# Designing a minibinder against RelE

Our target was the bacterial addiction module toxin RelE.

Target sequence: MDYFGFTETQRFVKRAENLLGADVVSEIQLYLCKYPDDGAVIPASSGIRKLRWSASGRGKRGGARIIYYFADIAGRILLLDIYAKNEKENLAAKDLRELKNAVDFWLGEIEKSGEIR

Starting binder: SLEEDISRFADNIAAQGREEILRRNGGKPPKLSDPKARKMIRKVFMRVPSQVLDDFLKKNGLPPDPPKTSDDESEHEAFRENLRRLKEKLSQ

A model of the two together, with the target as the first chain:
């Protein structure tokens, strides 16, 4: 049972492995354990956050955007998506809707576990 | 792995956070509809995870604060090198 720490979508796992490598992902996870609300809330997203990660080990070209949700009442983080800075500036409305649905489902699973009411 | 160790410490953080929330609310579960209660809960979960993480990192020879995203790439590289060393120690 995973009460605190990271739940990850399949999309996040695939992209993070290719984009950042395990050491950078570990650093990001430790960063979010310390500063879970550092990412800015995306407008009209019901709390989905974007963390701008400028150092990726790819020299001056690279940067990443980590899309996540912090369930502050449960002390849990859902890692939703990641993309390179030069891939896109913002999420498309269709993608944001899908992420919101994933968050709603995940919060429902947490509620069933008894961690929040 | 390091990720699994972080997850186990995160589980402990949640339990400690819930205990501290009860202490701050006079031994009673807070009403989640109350904005003051929600603010207090967020403060606890922001502070307690930090303390537990700091202890875990210190015990394993790591700096207690990960570099901020605005810090130089060289600071991030140094932190990641320390993570590699920790992974090597834990794999023994």
């Amino acid at each position: 049972m995973d009460y605190f720490g990271f739940t990850e979508t399949q999309r996040f796992v695939k992209r993070a492995e290719n984009l950042l490598g395990a050491d950078v992902v570990s650093e990001i996870q430790l960063y979010l354990c310390k500063y879970p609300d550092d990412g800015a809330v995306i407008p009209a997203s019901s709390g989905i956050r974007k963390l701008r990660w400028s150092a990726s080990g790819r020299g001056k070209r690279g940067g990443a955007r980590i899309i996540y949700y912090f369930a502050d009442i449960a002390g849990r983080i859902l890692l939703l998506d990641i993309y390179a800075k030069n891939e896109k500036e913002n999420l498309a409305a269709k993608d944001l809707r899908e992420l919101k649905n994933a968050v709603d489902f995940w919060l429902g699973e947490i509620e069933k576990s008894g961690e929040i009411r | 792995s390091l990720e699994e160790d972080i997850s186990r410490f995160a589980d402990n953080i949640a339990a400690q956070g819930r205990e501290e929330i009860l202490r701050r609310n006079g031994g009673k579960p807070p009403k989640l509809s109350d904005p003051k209660a929600r603010k207090m809960i967020r403060k606890v979960f922001m502070r307690v995870p930090s303390q537990v993480l700091d202890d875990f990192l210190k015990k394993n020879g790591l700096p207690p604060d990960p570099p901020k995203t605005s810090d130089d790439e060289s600071e991030h590289e140094a932190f990641r090198e320390n993570l590699r060393r920790l992974k090597e120690k834990l794999s023994q």

Every structure and binding effect you will meet here was computed, and none was measured.

## Round 1

Introducing L2F/R42E/L83V was predicted to lower binding sharply, leaving no reliable pose. The binder's R42 had formed a salt bridge with target D72, and L83 had rested against target S26, E27 and L30. Charge reversal and a shortened side chain were both plausible culprits, but we could not separate them from L2F.

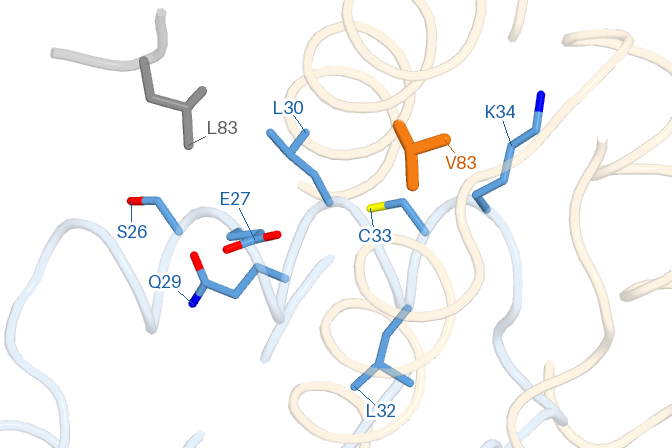
L83V near target S26, E27 and L30, with the variant overlaid on the earlier pose; close-ups show old side chains gray, new ones orange and target residues blue. Each close-up shows one of several predicted models, with close polar atoms joined by dashes; the text follows the consensus of the predictions, so the two can differ.

## Round 2

The binder bearing P49F/T69P outperformed the parent sequence in the predictions and took its place. In the second helix, P49 had hardly reached the target, whereas F49 lay against its C33, F70, G75 and I77, apparently filling a hydrophobic patch. In the following loop, P69 kept threonine's contacts with target Y31 and W53, added L51, and hydrogen-bonded through its backbone to S54. Either substitution could have driven the gain.

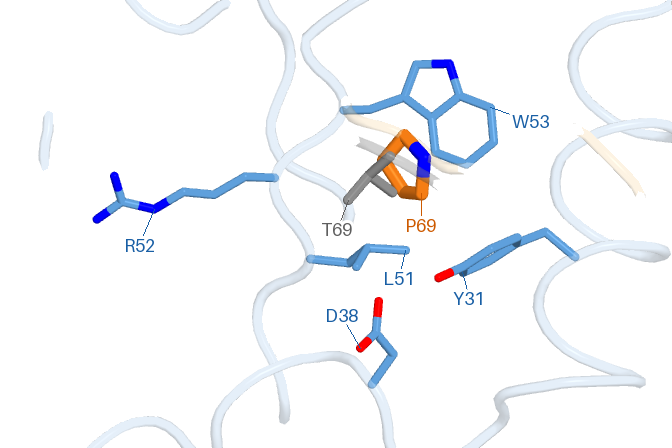
T69P beside target Y31, L51 and W53.

## Round 3

The computed outcome of A14V/E73D for target engagement was essentially no change. V14, in the first helix, only brushed target A74 and G75, while the shorter D73, in the third, settled against target A55. We kept neither.

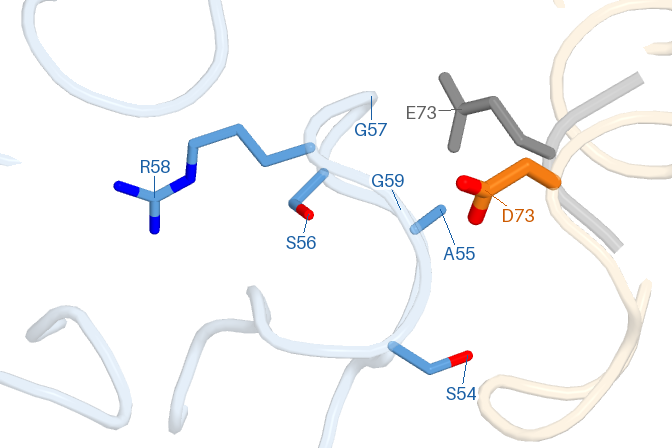
E73D near target S54, A55 and S56.

## Round 4

I6F/L53F/R80Y, compared with the parent sequence, was predicted to reduce affinity greatly, and no dependable pose emerged. Binder R80 had paired with target E27, a salt bridge tyrosine cannot make. Binder L53 had fitted against target L30, C33 and K34, where a ring might be crowded. Blame remained unassigned among the three.

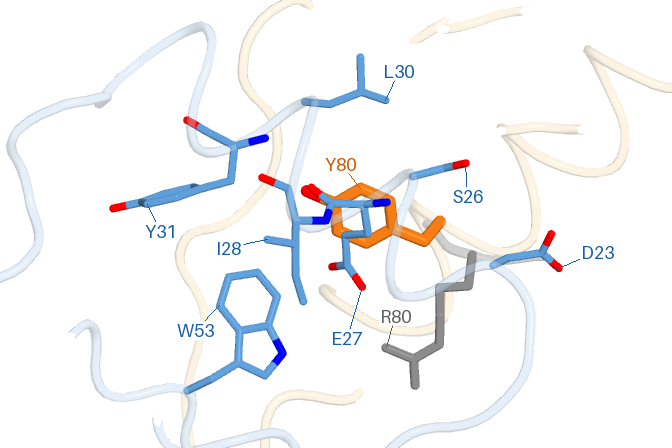
R80Y near target D23, E27 and L30, with the variant overlaid on the earlier pose.

## Round 5

Introducing M46L/D65S/H76R was expected to weaken binding severely, and the complex could not be modelled with confidence. In the parent, M46 had touched target P36 and F70, D65 had bridged to target K34, and H76 had hydrogen-bonded to target E27 beside W53. Disturbing those polar partnerships was one possible explanation.

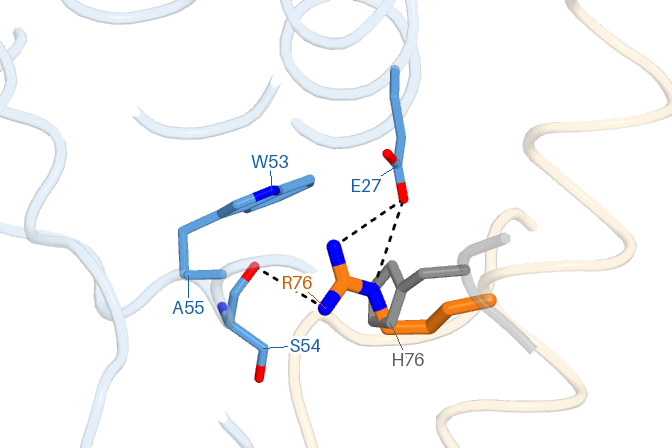
H76R beside target E27, W53, S54 and A55.

## Round 6

The binder bearing A14V alone was predicted to perform like the parent sequence, which we retained. Alanine had made no lasting contact, and valine merely grazed target A74, G75 and R76, presumably burying too little surface to matter.

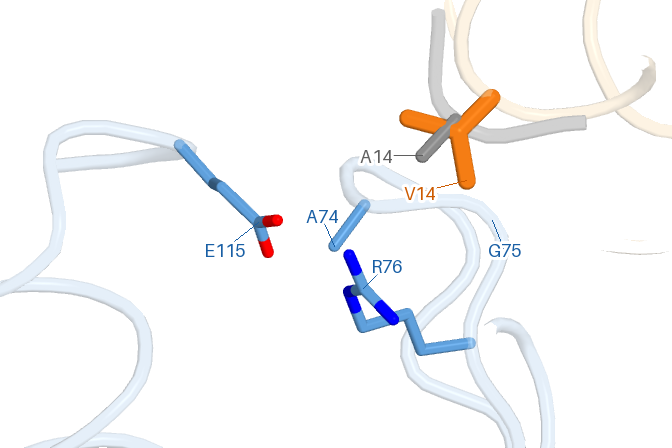
A14V near target A74, G75 and R76.

## Round 7

For D71E, the modelled effect on engagement was negligible. This binder loop residue had skimmed target A55, and the longer glutamate found no steady partner, so we stayed with the parent.

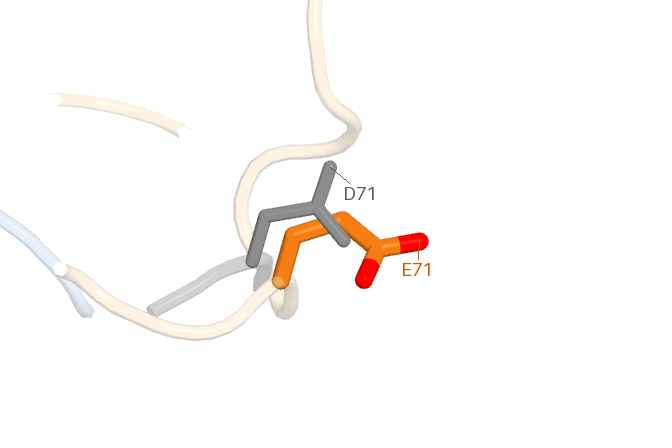
D71E, with no target residue close enough to draw.

## Round 8

F49S/P67M/R84Y was predicted to cut affinity drastically relative to the parent sequence, with no trustworthy pose. Serine removed the ring that had covered the target patch around F70 and I77, and tyrosine gave up R84's salt bridge with target D23. Either loss could have mattered, as could freeing the loop at binder P67.

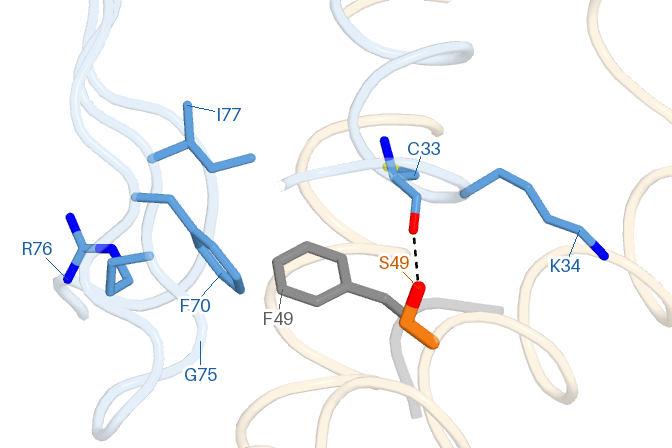
F49S facing target C33, F70, G75 and I77.

## Round 9

Introducing S7Q/M46L left predicted binding about intact, and the parent stood. Q7 lost serine's contact with target Y3, but L46 met target P36 and F70 just as methionine had. Looking back, this suggested that D65S, H76R or the combination lay behind round 5.

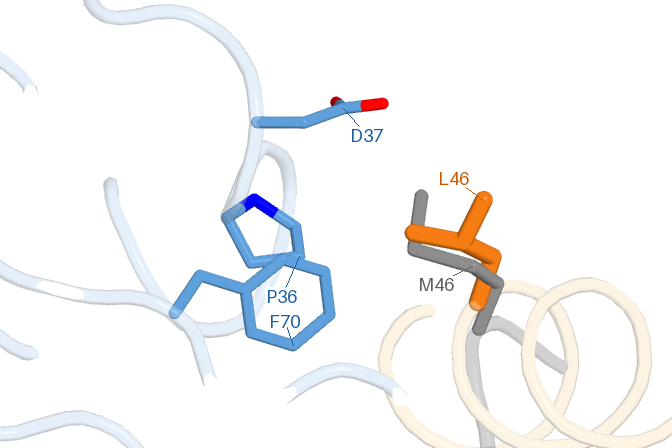
M46L against target P36, D37 and F70.

## Round 10

The binder bearing S7Q/R18L underperformed the parent sequence in the calculations. Q7 again lost target Y3, while leucine removed the salt bridge from binder R18 to target E115. Since S7Q had just been tolerated, that missing charge pair was the likelier cause.

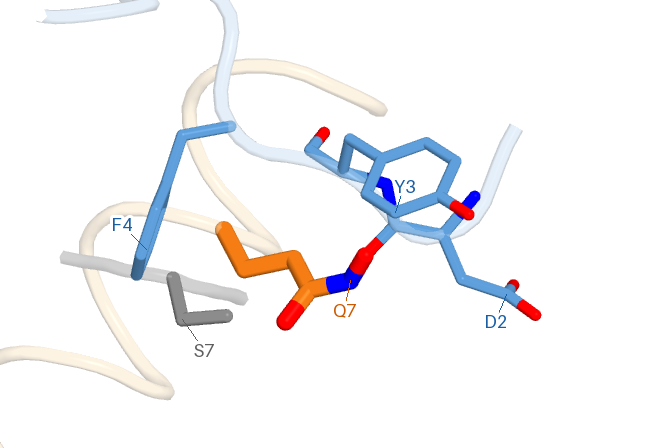
S7Q near target D2, Y3 and F4.

## Round 11

The predicted outcome of S70L was a large loss, with no credible pose. Binder S70 had only grazed target S54, so its contacts did not explain this. Perhaps the loop needed a small or polar residue to keep its shape.

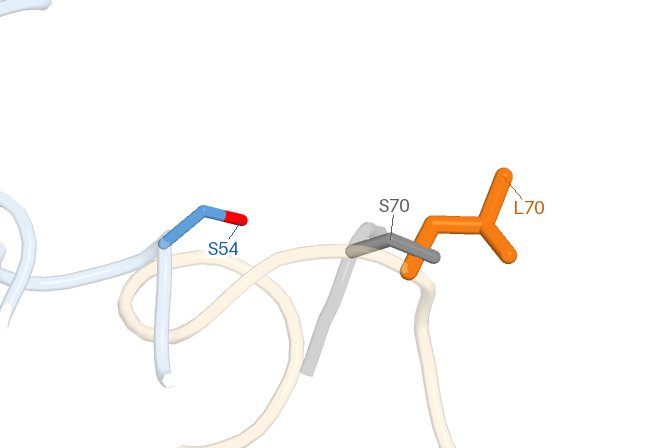
S70L near target S54, with the variant overlaid on the earlier pose.

## Round 12

A14V/K31D/D71A, compared with the parent sequence, was predicted to enhance affinity, and we carried all three forward. Yet V14 only brushed target A74 and G75, position 31 stayed out of contact, and A71 just reached target S54. A14V alone had been neutral, which pointed toward the other substitutions or the combination; the contacts offered no clear reason.

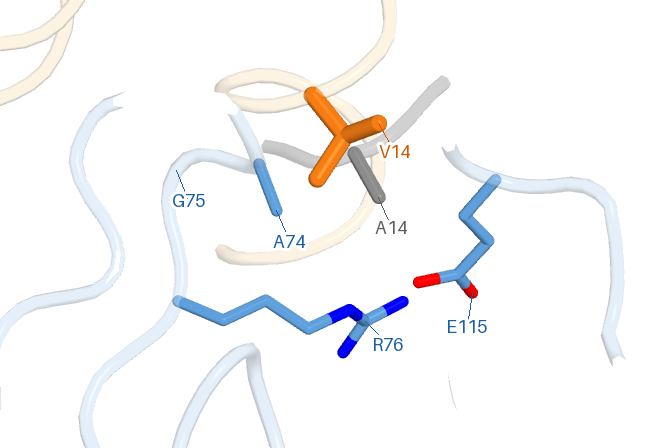
A14V near target A74, G75, R76 and E115.

## Round 13

Introducing E3P/S7Q/F9L raised predicted binding and gave us a new parent. All three sat in the first helix: P3 made no steady contact, Q7 lightly touched target D2 and F4 through F6, and L9 kept phenylalanine's contact with target C33. Binder I6 also gained target F6. The helix may have seated better, though no single substitution could claim the credit.

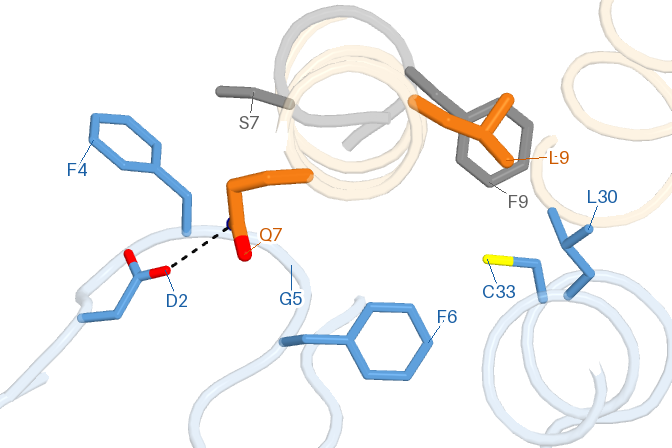
S7Q and F9L near target F4, F6 and C33, with the old binder overlaid on the new pose.

## Round 14

The binder bearing I6F/H76R fell short of the parent sequence in the predictions. Binder I6 had touched target F6, S26, Q29 and L30; phenylalanine retained only L30. At binder position 76, arginine abandoned histidine's hydrogen bond to target E27 and its packing on W53, reaching for the S54 backbone instead. Both substitutions had appeared in earlier losses, suggesting a poor fit for larger residues, although neither was tested alone.

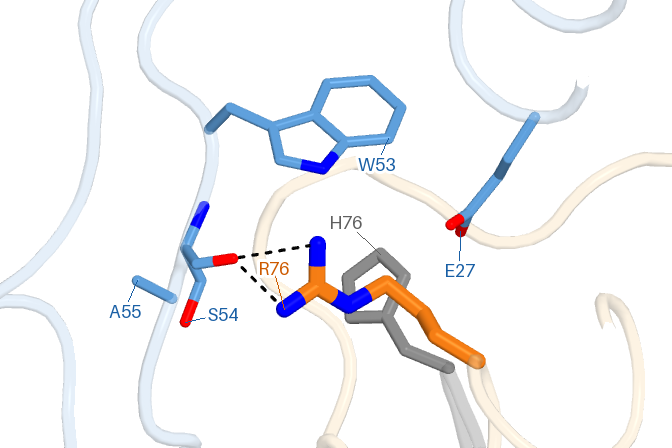
H76R among target E27, W53, S54 and A55.

## Round 15

The computed outcome of P66I was an improvement in engagement, and we kept it. In the binder's loop, proline had touched target Y31, while isoleucine reached both Y31 and L30. Covering more of this hydrophobic helix face probably outweighed the loss of binder D65's hydrogen bond to target Y35.

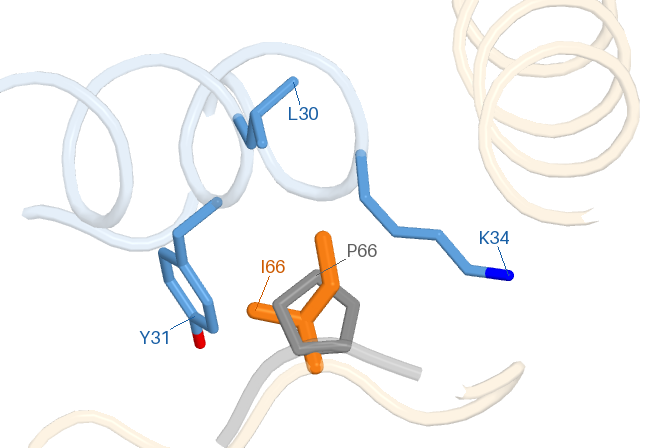
P66I against target L30, Y31 and K34.

## Round 16

L9Y/R18F/F56H, set against the parent sequence, was predicted to reduce affinity steeply and yielded no convincing pose. Binder L9 and F56 had offered nonpolar surfaces to target C33 and L30, and both became more polar. Binder R18 also lost the charge that paired with target E115, echoing round 10. Any of these might have contributed.

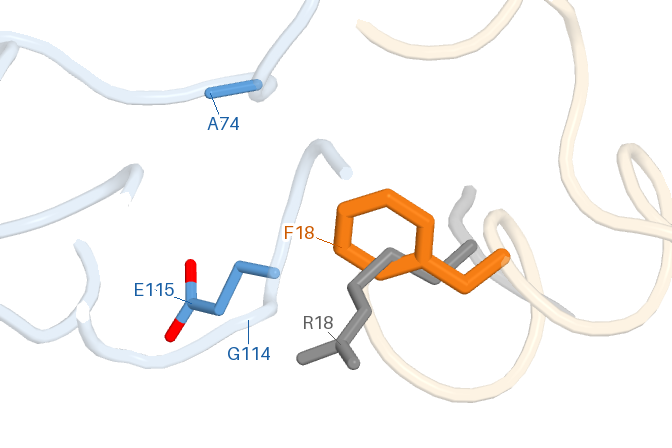
R18F near target A74 and E115, with the variant overlaid on the earlier pose.

## Round 17

Introducing Q7K/P69A was predicted to strengthen binding, and both were adopted. K7 traded glutamine's hydrogen bond to the target F6 backbone for packing on Y3 and a salt bridge with E8. A69 lost target L51 but kept Y31, W53 and the backbone bonds to S54, so those did not require proline. The new charge pair was an attractive explanation, though it was never isolated.

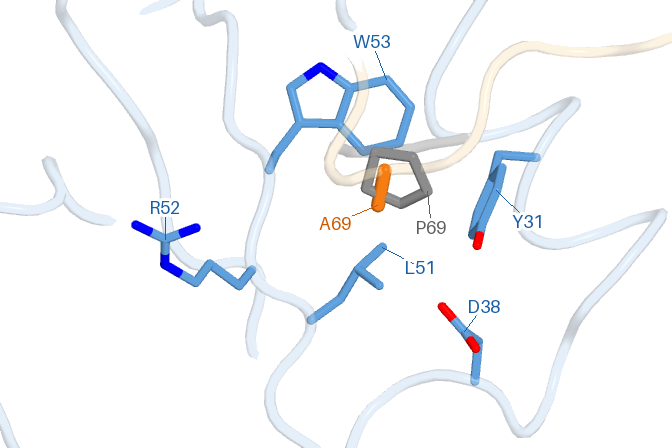
P69A beside target Y31, L51 and W53.

## Round 18

The binder bearing A10N fared far worse than the parent sequence in the predictions. Asparagine kept alanine's packing on target G5 and F6 and even added hydrogen bonds to the backbone of target F6 and G75. However, binder D11 lost its hold on target Y3 and F4, and binder I13 left target C33. The larger, polar side chain probably displaced the helix in a tight space.

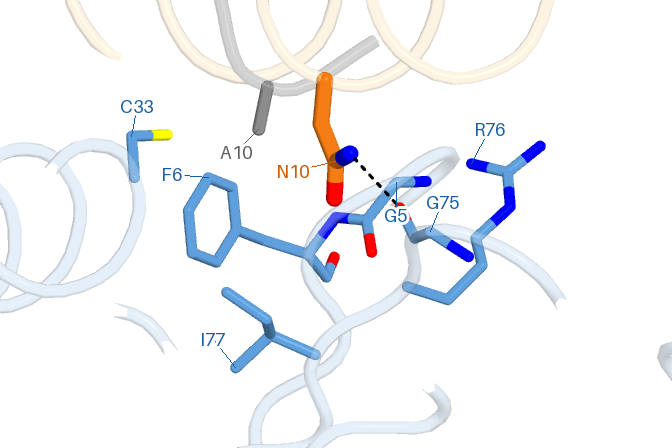
A10N among target G5, F6, C33 and G75.

## What RelE wants from a binder

The best design came from round 17, with a confidently modelled interface and predicted binding far better than at the start.

Final binder: SLPEDIKRLADNIVAQGREEILRRNGGKPPDLSDPKARKMIRKVFMRVFSQVLDDFLKKNGLPPDIPKASADESEHEAFRENLRRLKEKLSQ

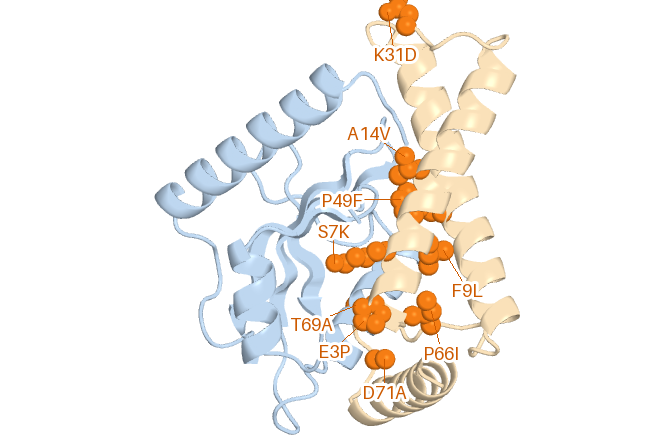
The final complex, with the target pale blue, the binder pale orange and side chains that differ from the start as orange spheres.

The predictions favored hydrophobic coverage of two neighboring regions. On the target's L30, Y31 and C33, the binder placed I6, L9, I13, L53, F56, I66, F79 and L83. Around target F70, I73, G75 and I77, it used aromatic F45 and F49, with I41 and either methionine or leucine at 46.

Around that core, the models favored complementary charges: binder K7 with target E8, R42 with D37 and D72, D54 with K34, R80 with E27, and R84 with D23. They also favored keeping binder R18, histidine at 76 to hydrogen-bond with target E27, and a loop at 69–71 presenting its backbone to target S54.

The clearest substitutions to avoid, each tested alone, were asparagine for the small A10 and leucine for S70. Evidence from combinations also argued against phenylalanine at binder position 6, arginine at 76, shrinking F49 and removing the paired arginines. Above all, the predictions favored side chains that fitted without unseating their neighbors, even over ones that added hydrogen bonds.